# Fitting an antibody Fv to a fructose-specific IIB protein

A methionine on a helix, greasy and flexible, lay at the heart of this binding site. The target was the fructose-specific IIB component of a phosphotransferase system (PTS) from the Terrabacteria group, possibly a single domain of that protein, and the binder was an antibody Fv. All structures and binding effects described here were computed, not measured.

Target: MNIVAVTACATGVAHTFMAKRAIEDAAKKRGHDIKVETQGATGIEDALTPEDLKAADILILATDIKLAKMERFDQVKKVTIPVSTAIKNANGVIKRIEEKLES

Starting design: VH: EVQLQESGPSLVKPSQTLSLTCSVTGDSVTDNVWNWIRKFPGNKLEYMGYIIPEGSTGYNPSLKSRISITRDTSKNQYYLQLNSVTTEDTATYYCARWNLDGTEVYWGQGTTLTVSS VL: DVLMTQTPLSLPVSLGDQASISCRSSQSLTLRNGTSALEWYLQKPGQSPKLLIYKASNLVSGVPDRFSGSGSGTDFTLKISRVEAEDLGVYYCFQTASEPFTFGAGTKLELK

Numbering is sequential along each chain, with no antibody scheme applied. Binder residues carry the prefix VH or VL, and unprefixed residues belong to the target.

At the start, VH V33, VH Y50, VH I52 and VH W98 surrounded the methionine, M18. On the same helix, R21 formed a hydrogen bond with VH Y50 and a salt bridge with VL E99. CDR-H2 extended toward I87 and K88, while CDR-L1 reached the loops bearing A10 and K66. Each trial mutated the best design so far, the incumbent, and was compared with it.

## Trial 1: VH P53N + VH G58P + VL L29I

In CDR-H2, VH P53 rested against I87 and K88, and VH G58 grazed R21. VL L29, in CDR-L1, brushed A41. Together the mutations were predicted to impair binding severely, and no reliable complex emerged. Removing one proline and adding another may have distorted CDR-H2, but no single mutation could be blamed.

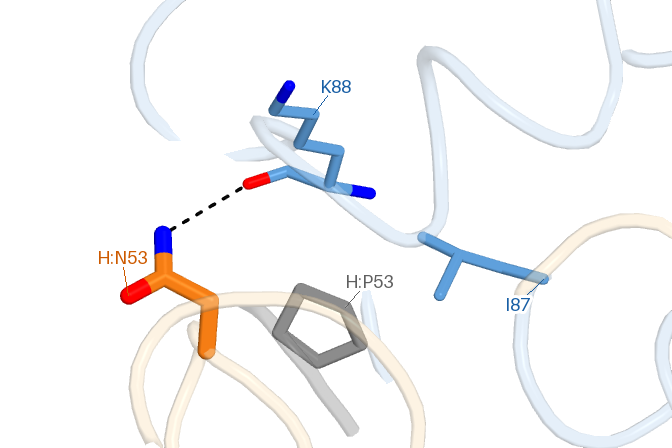
VH P53N near target I87 and K88, with the old side chain in gray, the new one in orange and target residues in blue. These views use one predicted model apiece and draw its polar contacts as dashes; the text goes by what most predictions agree on, which may be fewer bonds.

## Trial 2: VH S56A

VH S56, in CDR-H2, lay against R21 and hydrogen-bonded to D25. With alanine, computed binding stayed about level, so the serine was kept. The methyl group touched both target residues without making the bond. That bond was probably worth little, as is common where water can take over.

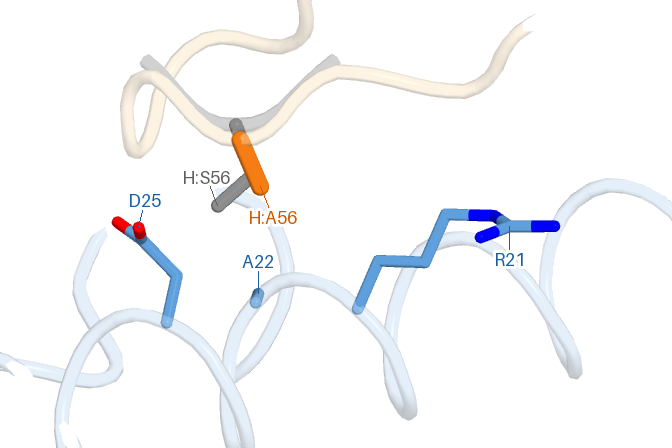
VH S56A with target R21, A22 and D25.

## Trial 3: VH T57Y

The next residue, VH T57, only skimmed R21 and D25. Tyrosine was predicted to improve binding and entered the incumbent.

The ring itself hardly met the target. However, VH E54 exchanged its backbone hydrogen bond with I87 for bonds to the backbones of A90 and N91, while VH Y50 lost its packing on R21. The benefit was probably indirect, although the contacts did not reveal how the mutation caused the shift.

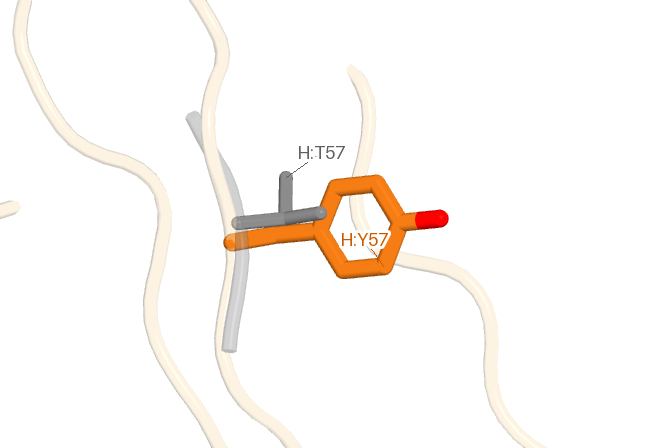
VH T57Y, with no target residue close enough to be drawn.

## Trial 4: VH D101L

VH D101, in CDR-H3, had only a glancing contact with T11. Computed binding went down with leucine, which was discarded. It merely grazed T11 and H15, and VH E54 lost its bonds to the A90 and N91 backbones. The mutation apparently gave up a charge without finding a hydrophobic pocket in return.

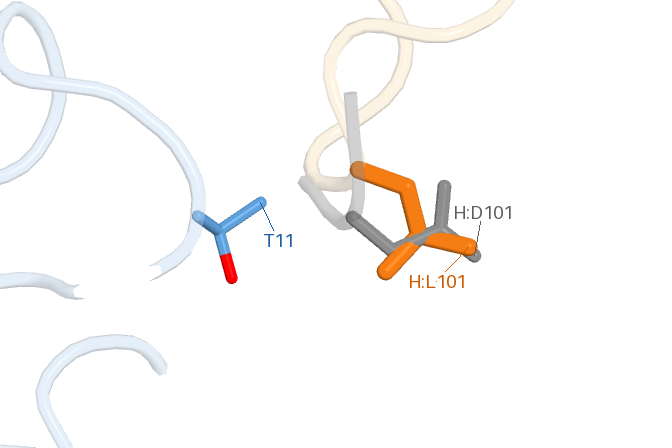
VH D101L beside target T11.

## Trial 5: VL F101D

VL F101, in CDR-L3, packed against A14. Replacing its ring with a carboxylate left predicted binding essentially unchanged, and the incumbent stood. Aspartate scarcely reached A14. Elsewhere VL T96 lost a backbone hydrogen bond to A14, and VL R32 traded contact with A68 for G40. The ring seemed to contribute little by itself.

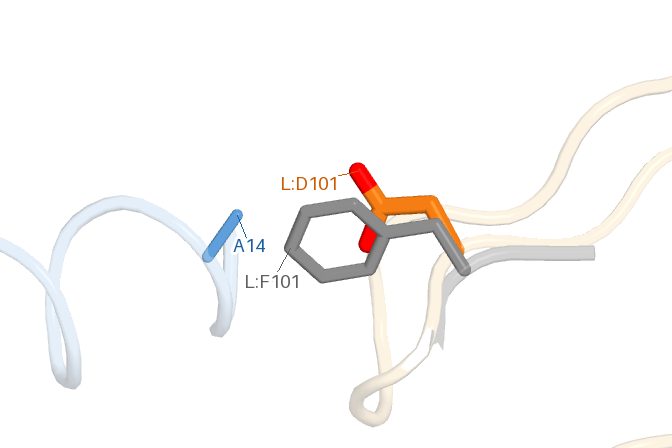
VL F101D beside target A14.

## Trial 6: VH E54H

VH E54, in CDR-H2, lay along K88, N89 and N91, hydrogen-bonding to N91 and to the backbones of A90 and N91. Histidine was predicted to impair binding and was rejected.

It touched A22, D25, A26, A90 and N91 and made a backbone bond with I87, but the glutamate's hydrogen bonds were gone. A flexible carboxylate, able to accept several bonds at once, probably suited this spot better than a rigid ring.

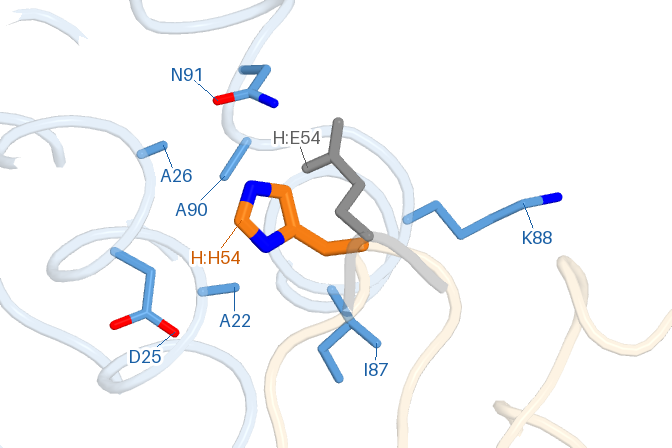
VH E54H among target A22, D25, A26, I87, K88, A90 and N91.

## Trial 7: VH D101N

Here VH D101, lightly touching T11, became its neutral amide counterpart. Computed binding went down, and aspartate stayed. Asparagine brushed S84 and K88, while VH L100 lost its backbone hydrogen bond to H15. Since leucine and the similarly sized asparagine both fell short, the negative charge probably mattered, perhaps through attraction to K88.

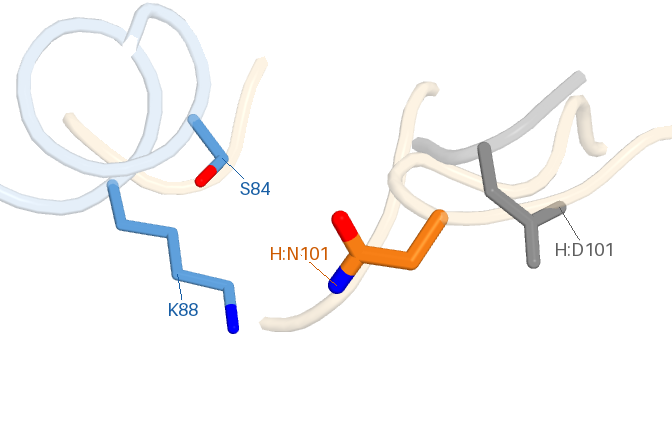
VH D101N near target S84 and K88.

## Trial 8: VH Y50H

VH Y50, in CDR-H2, covered M18 and hydrogen-bonded to R21. This single mutation sent computed binding sharply down and was dropped. No dependable pose remained to inspect. Histidine is shorter and more polar than tyrosine, so it probably could not both shield the methionine and reach the arginine.

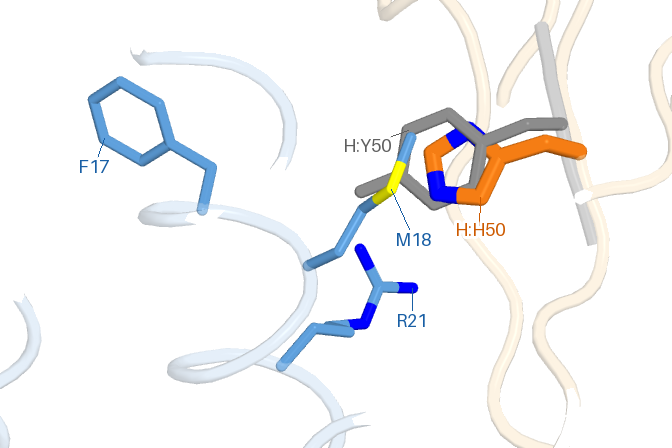
VH Y50H with target F17, M18 and R21.

## Trial 9: VL L31F

VL L31, in CDR-L1, sat against G12. Phenylalanine was predicted to improve binding, giving a new incumbent.

The ring settled on A10, G40 and A41. VL Q27 gained contact with T42 and VL T35 bonded to the A10 backbone, though VL R32 no longer packed on I65, nor VL N33 on A10. Glycine and alanine leave the backbone exposed, and a flat ring likely covered that surface better than a branched chain.

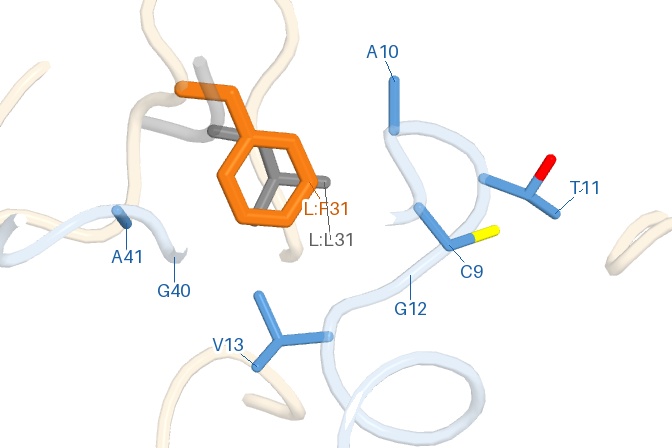
VL L31F with target C9, A10, T11, G12, V13, G40 and A41.

## Trial 10: VL A97G

VL A97, in CDR-L3, made faint contact with V13, F17 and A41. Computed binding went up when its methyl group was removed, and the glycine was carried forward.

Glycine also brushed G40 and T42, VL S98 met T42, and VL F31 reached C9. The VL T35 bond to A10 and the VH P53 contact with I87 were lost. Less bulk, or a freer backbone, may have let VL sit closer.

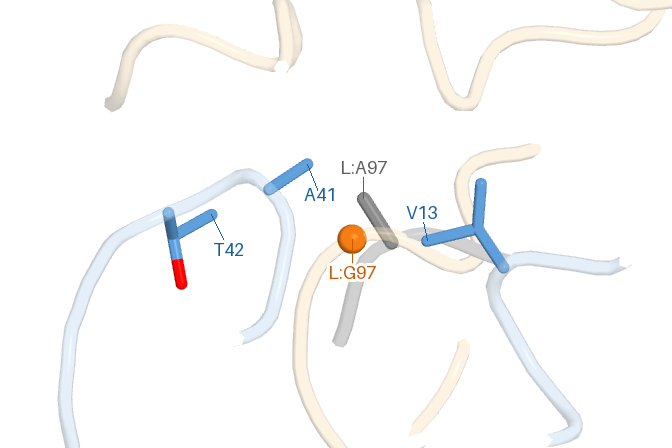
VL A97G near target V13, A41 and T42.

## Trial 11: VH I52F + VL L29I + VL R32S

VH I52, in CDR-H2, bridged M18 and I87. In CDR-L1, VL L29 skimmed A41 and T42, while VL R32 touched A68 and hydrogen-bonded to Q39 and the K66 backbone. A large loss of binding was predicted, so none of the mutations was kept.

The complex could not be placed with confidence. Phenylalanine may have crowded M18, and serine lacked arginine's reach. VL L29I had also featured in trial 1, but its own effect was never isolated.

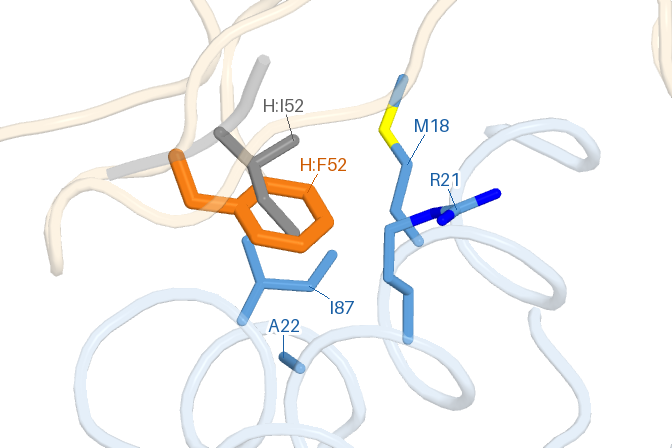
VH I52F with target M18, R21, A22 and I87.

## Trial 12: VH E54D

VH E54 still held its hydrogen bonds to A90 and N91. Shortening it by one methylene was predicted to impair binding, and glutamate remained. Aspartate only grazed A22, I87, K88 and A90, and a new bond from VL K55 to the A10 backbone did not compensate. Alongside the histidine result, this suggested that the position needed both a carboxylate and the length to deliver it.

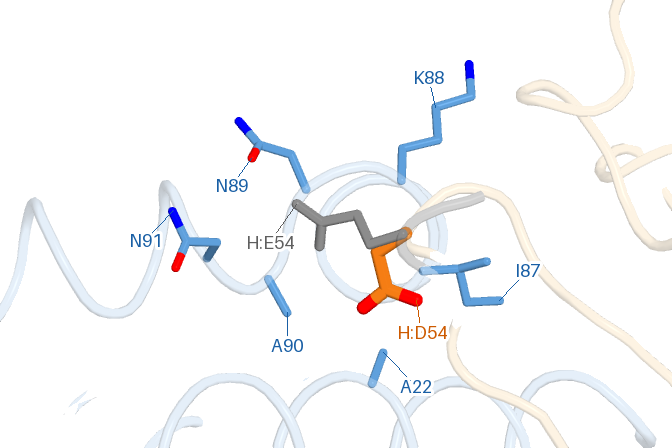
VH E54D among target A22, I87, K88, N89, A90 and N91.

## Trial 13: VH I52L

VH I52, lying between M18 and I87, was exchanged for its isomer. Computed binding barely moved, leaving the incumbent in place. Leucine kept both contacts, and VH P53 regained I87. An aliphatic side chain of this size appeared sufficient, whichever way it branched.

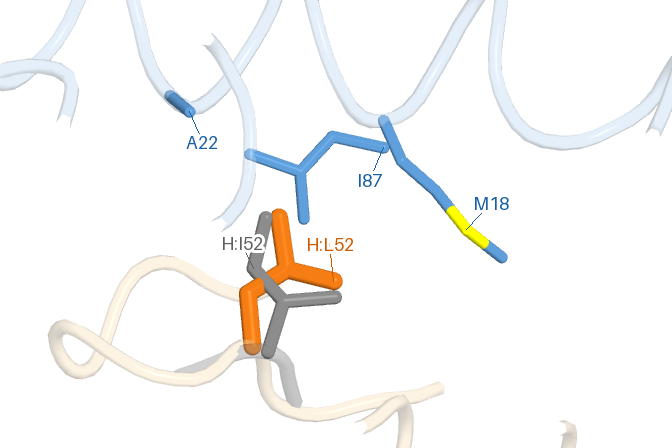
VH I52L with target M18, A22 and I87.

## Trial 14: VL S36D

VL S36, in CDR-L1, had no consistent contact with the target. Aspartate made no appreciable difference to predicted binding and was not adopted in this trial. It too stayed clear of the target, which probably explained the tolerance, although VH P53 again picked up I87.

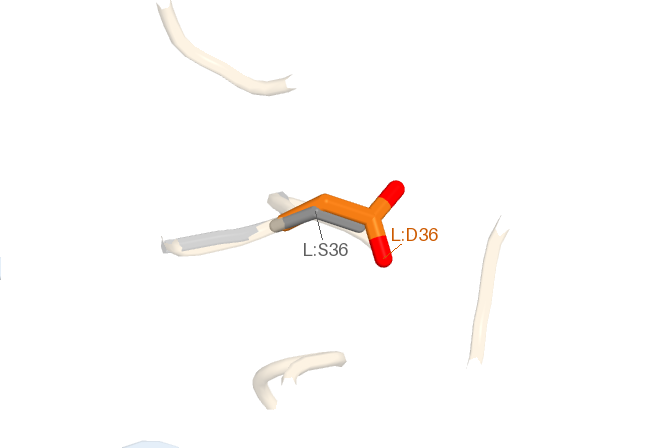
VL S36D, with no target residue within drawing range.

## Trial 15: VL S28R + VL G97Y + VL E99L

VL S28, in CDR-L1, grazed A41 and T42. In CDR-L3, VL G97 lay lightly against V13, F17 and G40 through T42, while VL E99 packed on F17 and paired with R21. Computed binding went down steeply, and the set was abandoned.

No trustworthy pose was obtained. Tyrosine put bulk where trimming had helped, and leucine could not form the salt bridge. Either could have done the damage, and the arginine's share was unknown.

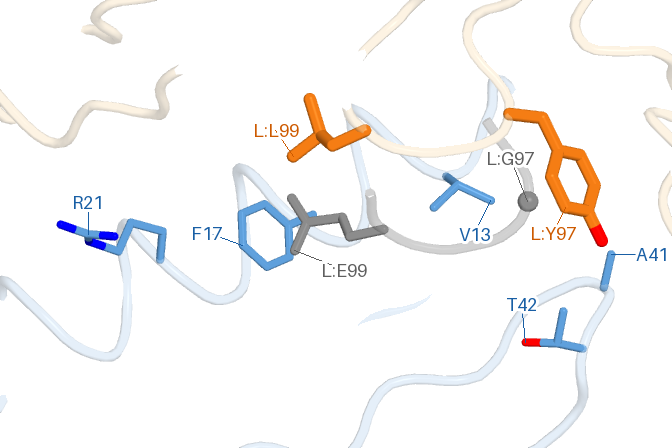
VL G97Y and VL E99L with target V13, F17, R21, A41 and T42.

## Trial 16: VH Y57T + VH G102S + VL S36D

VH Y57 only brushed R21, and neither VH G102, in CDR-H3, nor VL S36 touched the target consistently. The combination was predicted to improve binding and became the incumbent, undoing the mutation of trial 3.

The new residues added no contacts, and VH W98 lost one with A14, so the contacts left the gain unexplained. VL S36D had been neutral alone, but the other mutations were not separated. Tyrosine was evidently unnecessary in this background.

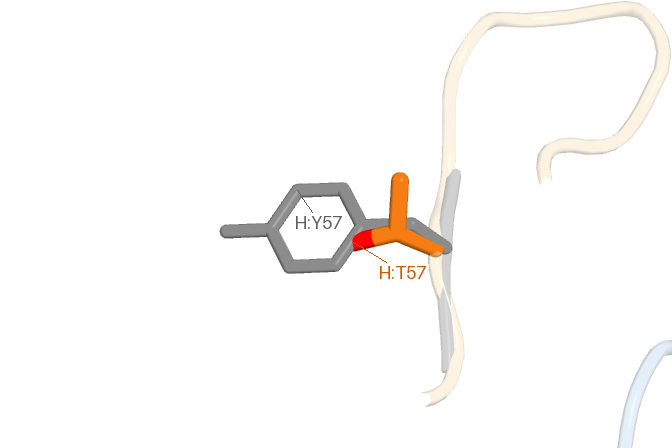
VH Y57T, with no target residue near enough to show.

## Trial 17: VL S28H

VL S28 sat at the rim, just touching A41 and T42. With histidine, computed binding held steady, and serine was retained. The ring made the same faint contacts, while VL S98 gained a hydrogen bond to E45. The position probably had room to spare but little to grip.

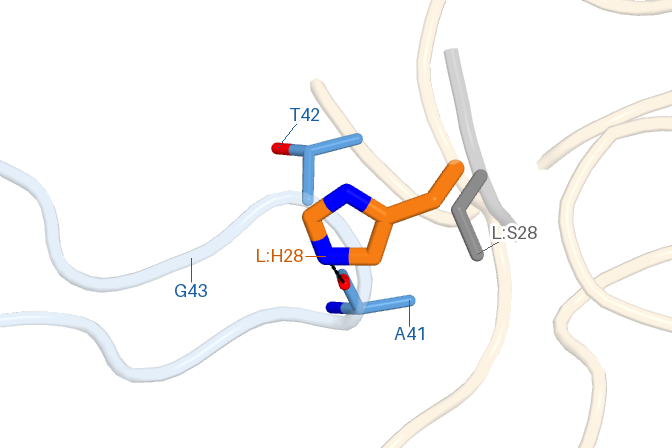
VL S28H near target A41, T42 and G43.

## Trial 18: VH N99Y + VH L100H + VL T96L

In CDR-H3, VH N99 skimmed H15, and VH L100 nestled against H15, I87 and K88. VL T96, in CDR-L3, touched A14. These mutations were predicted to impair binding greatly and were rejected.

Tyrosine only grazed H15 and K88. Histidine kept H15 but left I87 and K88 for T11 and G12, and the new leucine met V13. VH E54 also lost its hydrogen bonds to A90 and N91. A weakened hold on that whole stretch was a plausible cause, though it could not be assigned to one mutation.

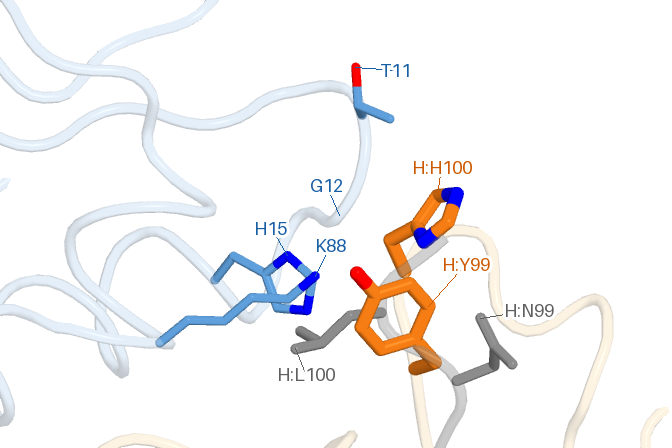
VH L100H and VH N99Y with target T11, G12, H15 and K88, the old binder being laid onto the new pose.

## The resulting design

The best design was the one from trial 16: VH: EVQLQESGPSLVKPSQTLSLTCSVTGDSVTDNVWNWIRKFPGNKLEYMGYIIPEGSTGYNPSLKSRISITRDTSKNQYYLQLNSVTTEDTATYYCARWNLDSTEVYWGQGTTLTVSS VL: DVLMTQTPLSLPVSLGDQASISCRSSQSLTFRNGTDALEWYLQKPGQSPKLLIYKASNLVSGVPDRFSGSGSGTDFTLKISRVEAEDLGVYYCFQTGSEPFTFGAGTKLELK

It differed from the start by VH G102S + VL L31F + VL S36D + VL A97G. Its predicted binding was far better, and its interface was modelled with confidence. In that model, VL F31 spread across C9, A10, Q39 through A41 and I65. VL G97 made a backbone hydrogen bond with A41, and VH D101 formed a salt bridge with K88.

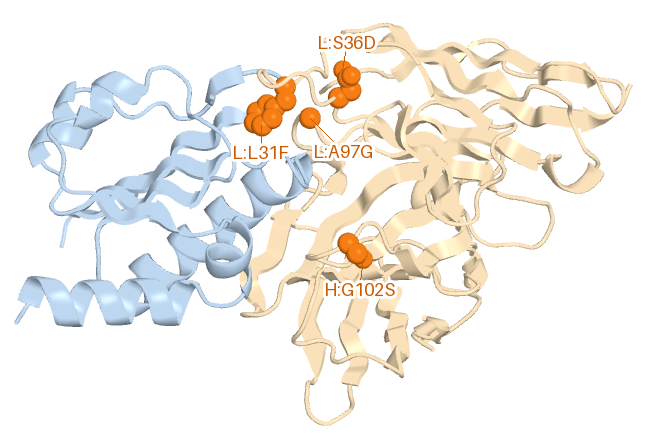
The final complex, with the target in pale blue, the binder in pale orange and side chains that differ from the start as orange spheres.

## What the target wanted

The predictions favored hydrophobic cover for M18 with polar partners around it. Tyrosine at VH 50 served both M18 and R21, while isoleucine or leucine at VH 52 bridged to I87. Near K88 and N91, they favored a full-length glutamate at VH 54 and a negative charge at VH 101. Over the small residues A10, G40 and A41, they favored a flat aromatic ring at VL 31, with glycine at VL 97 allowing a close approach.

VL R32, VL E99, VH P53 and VH L100 also carried contacts and seemed prudent to keep, although they were replaced only in combinations. VH 56, VL 28, VL 36 and VL 101 tolerated the single mutations tried. The predictions argued against histidine at VH 50 or VH 54, against shortening VH E54 or neutralizing VH D101, and, less certainly, against adding bulk at VL 97.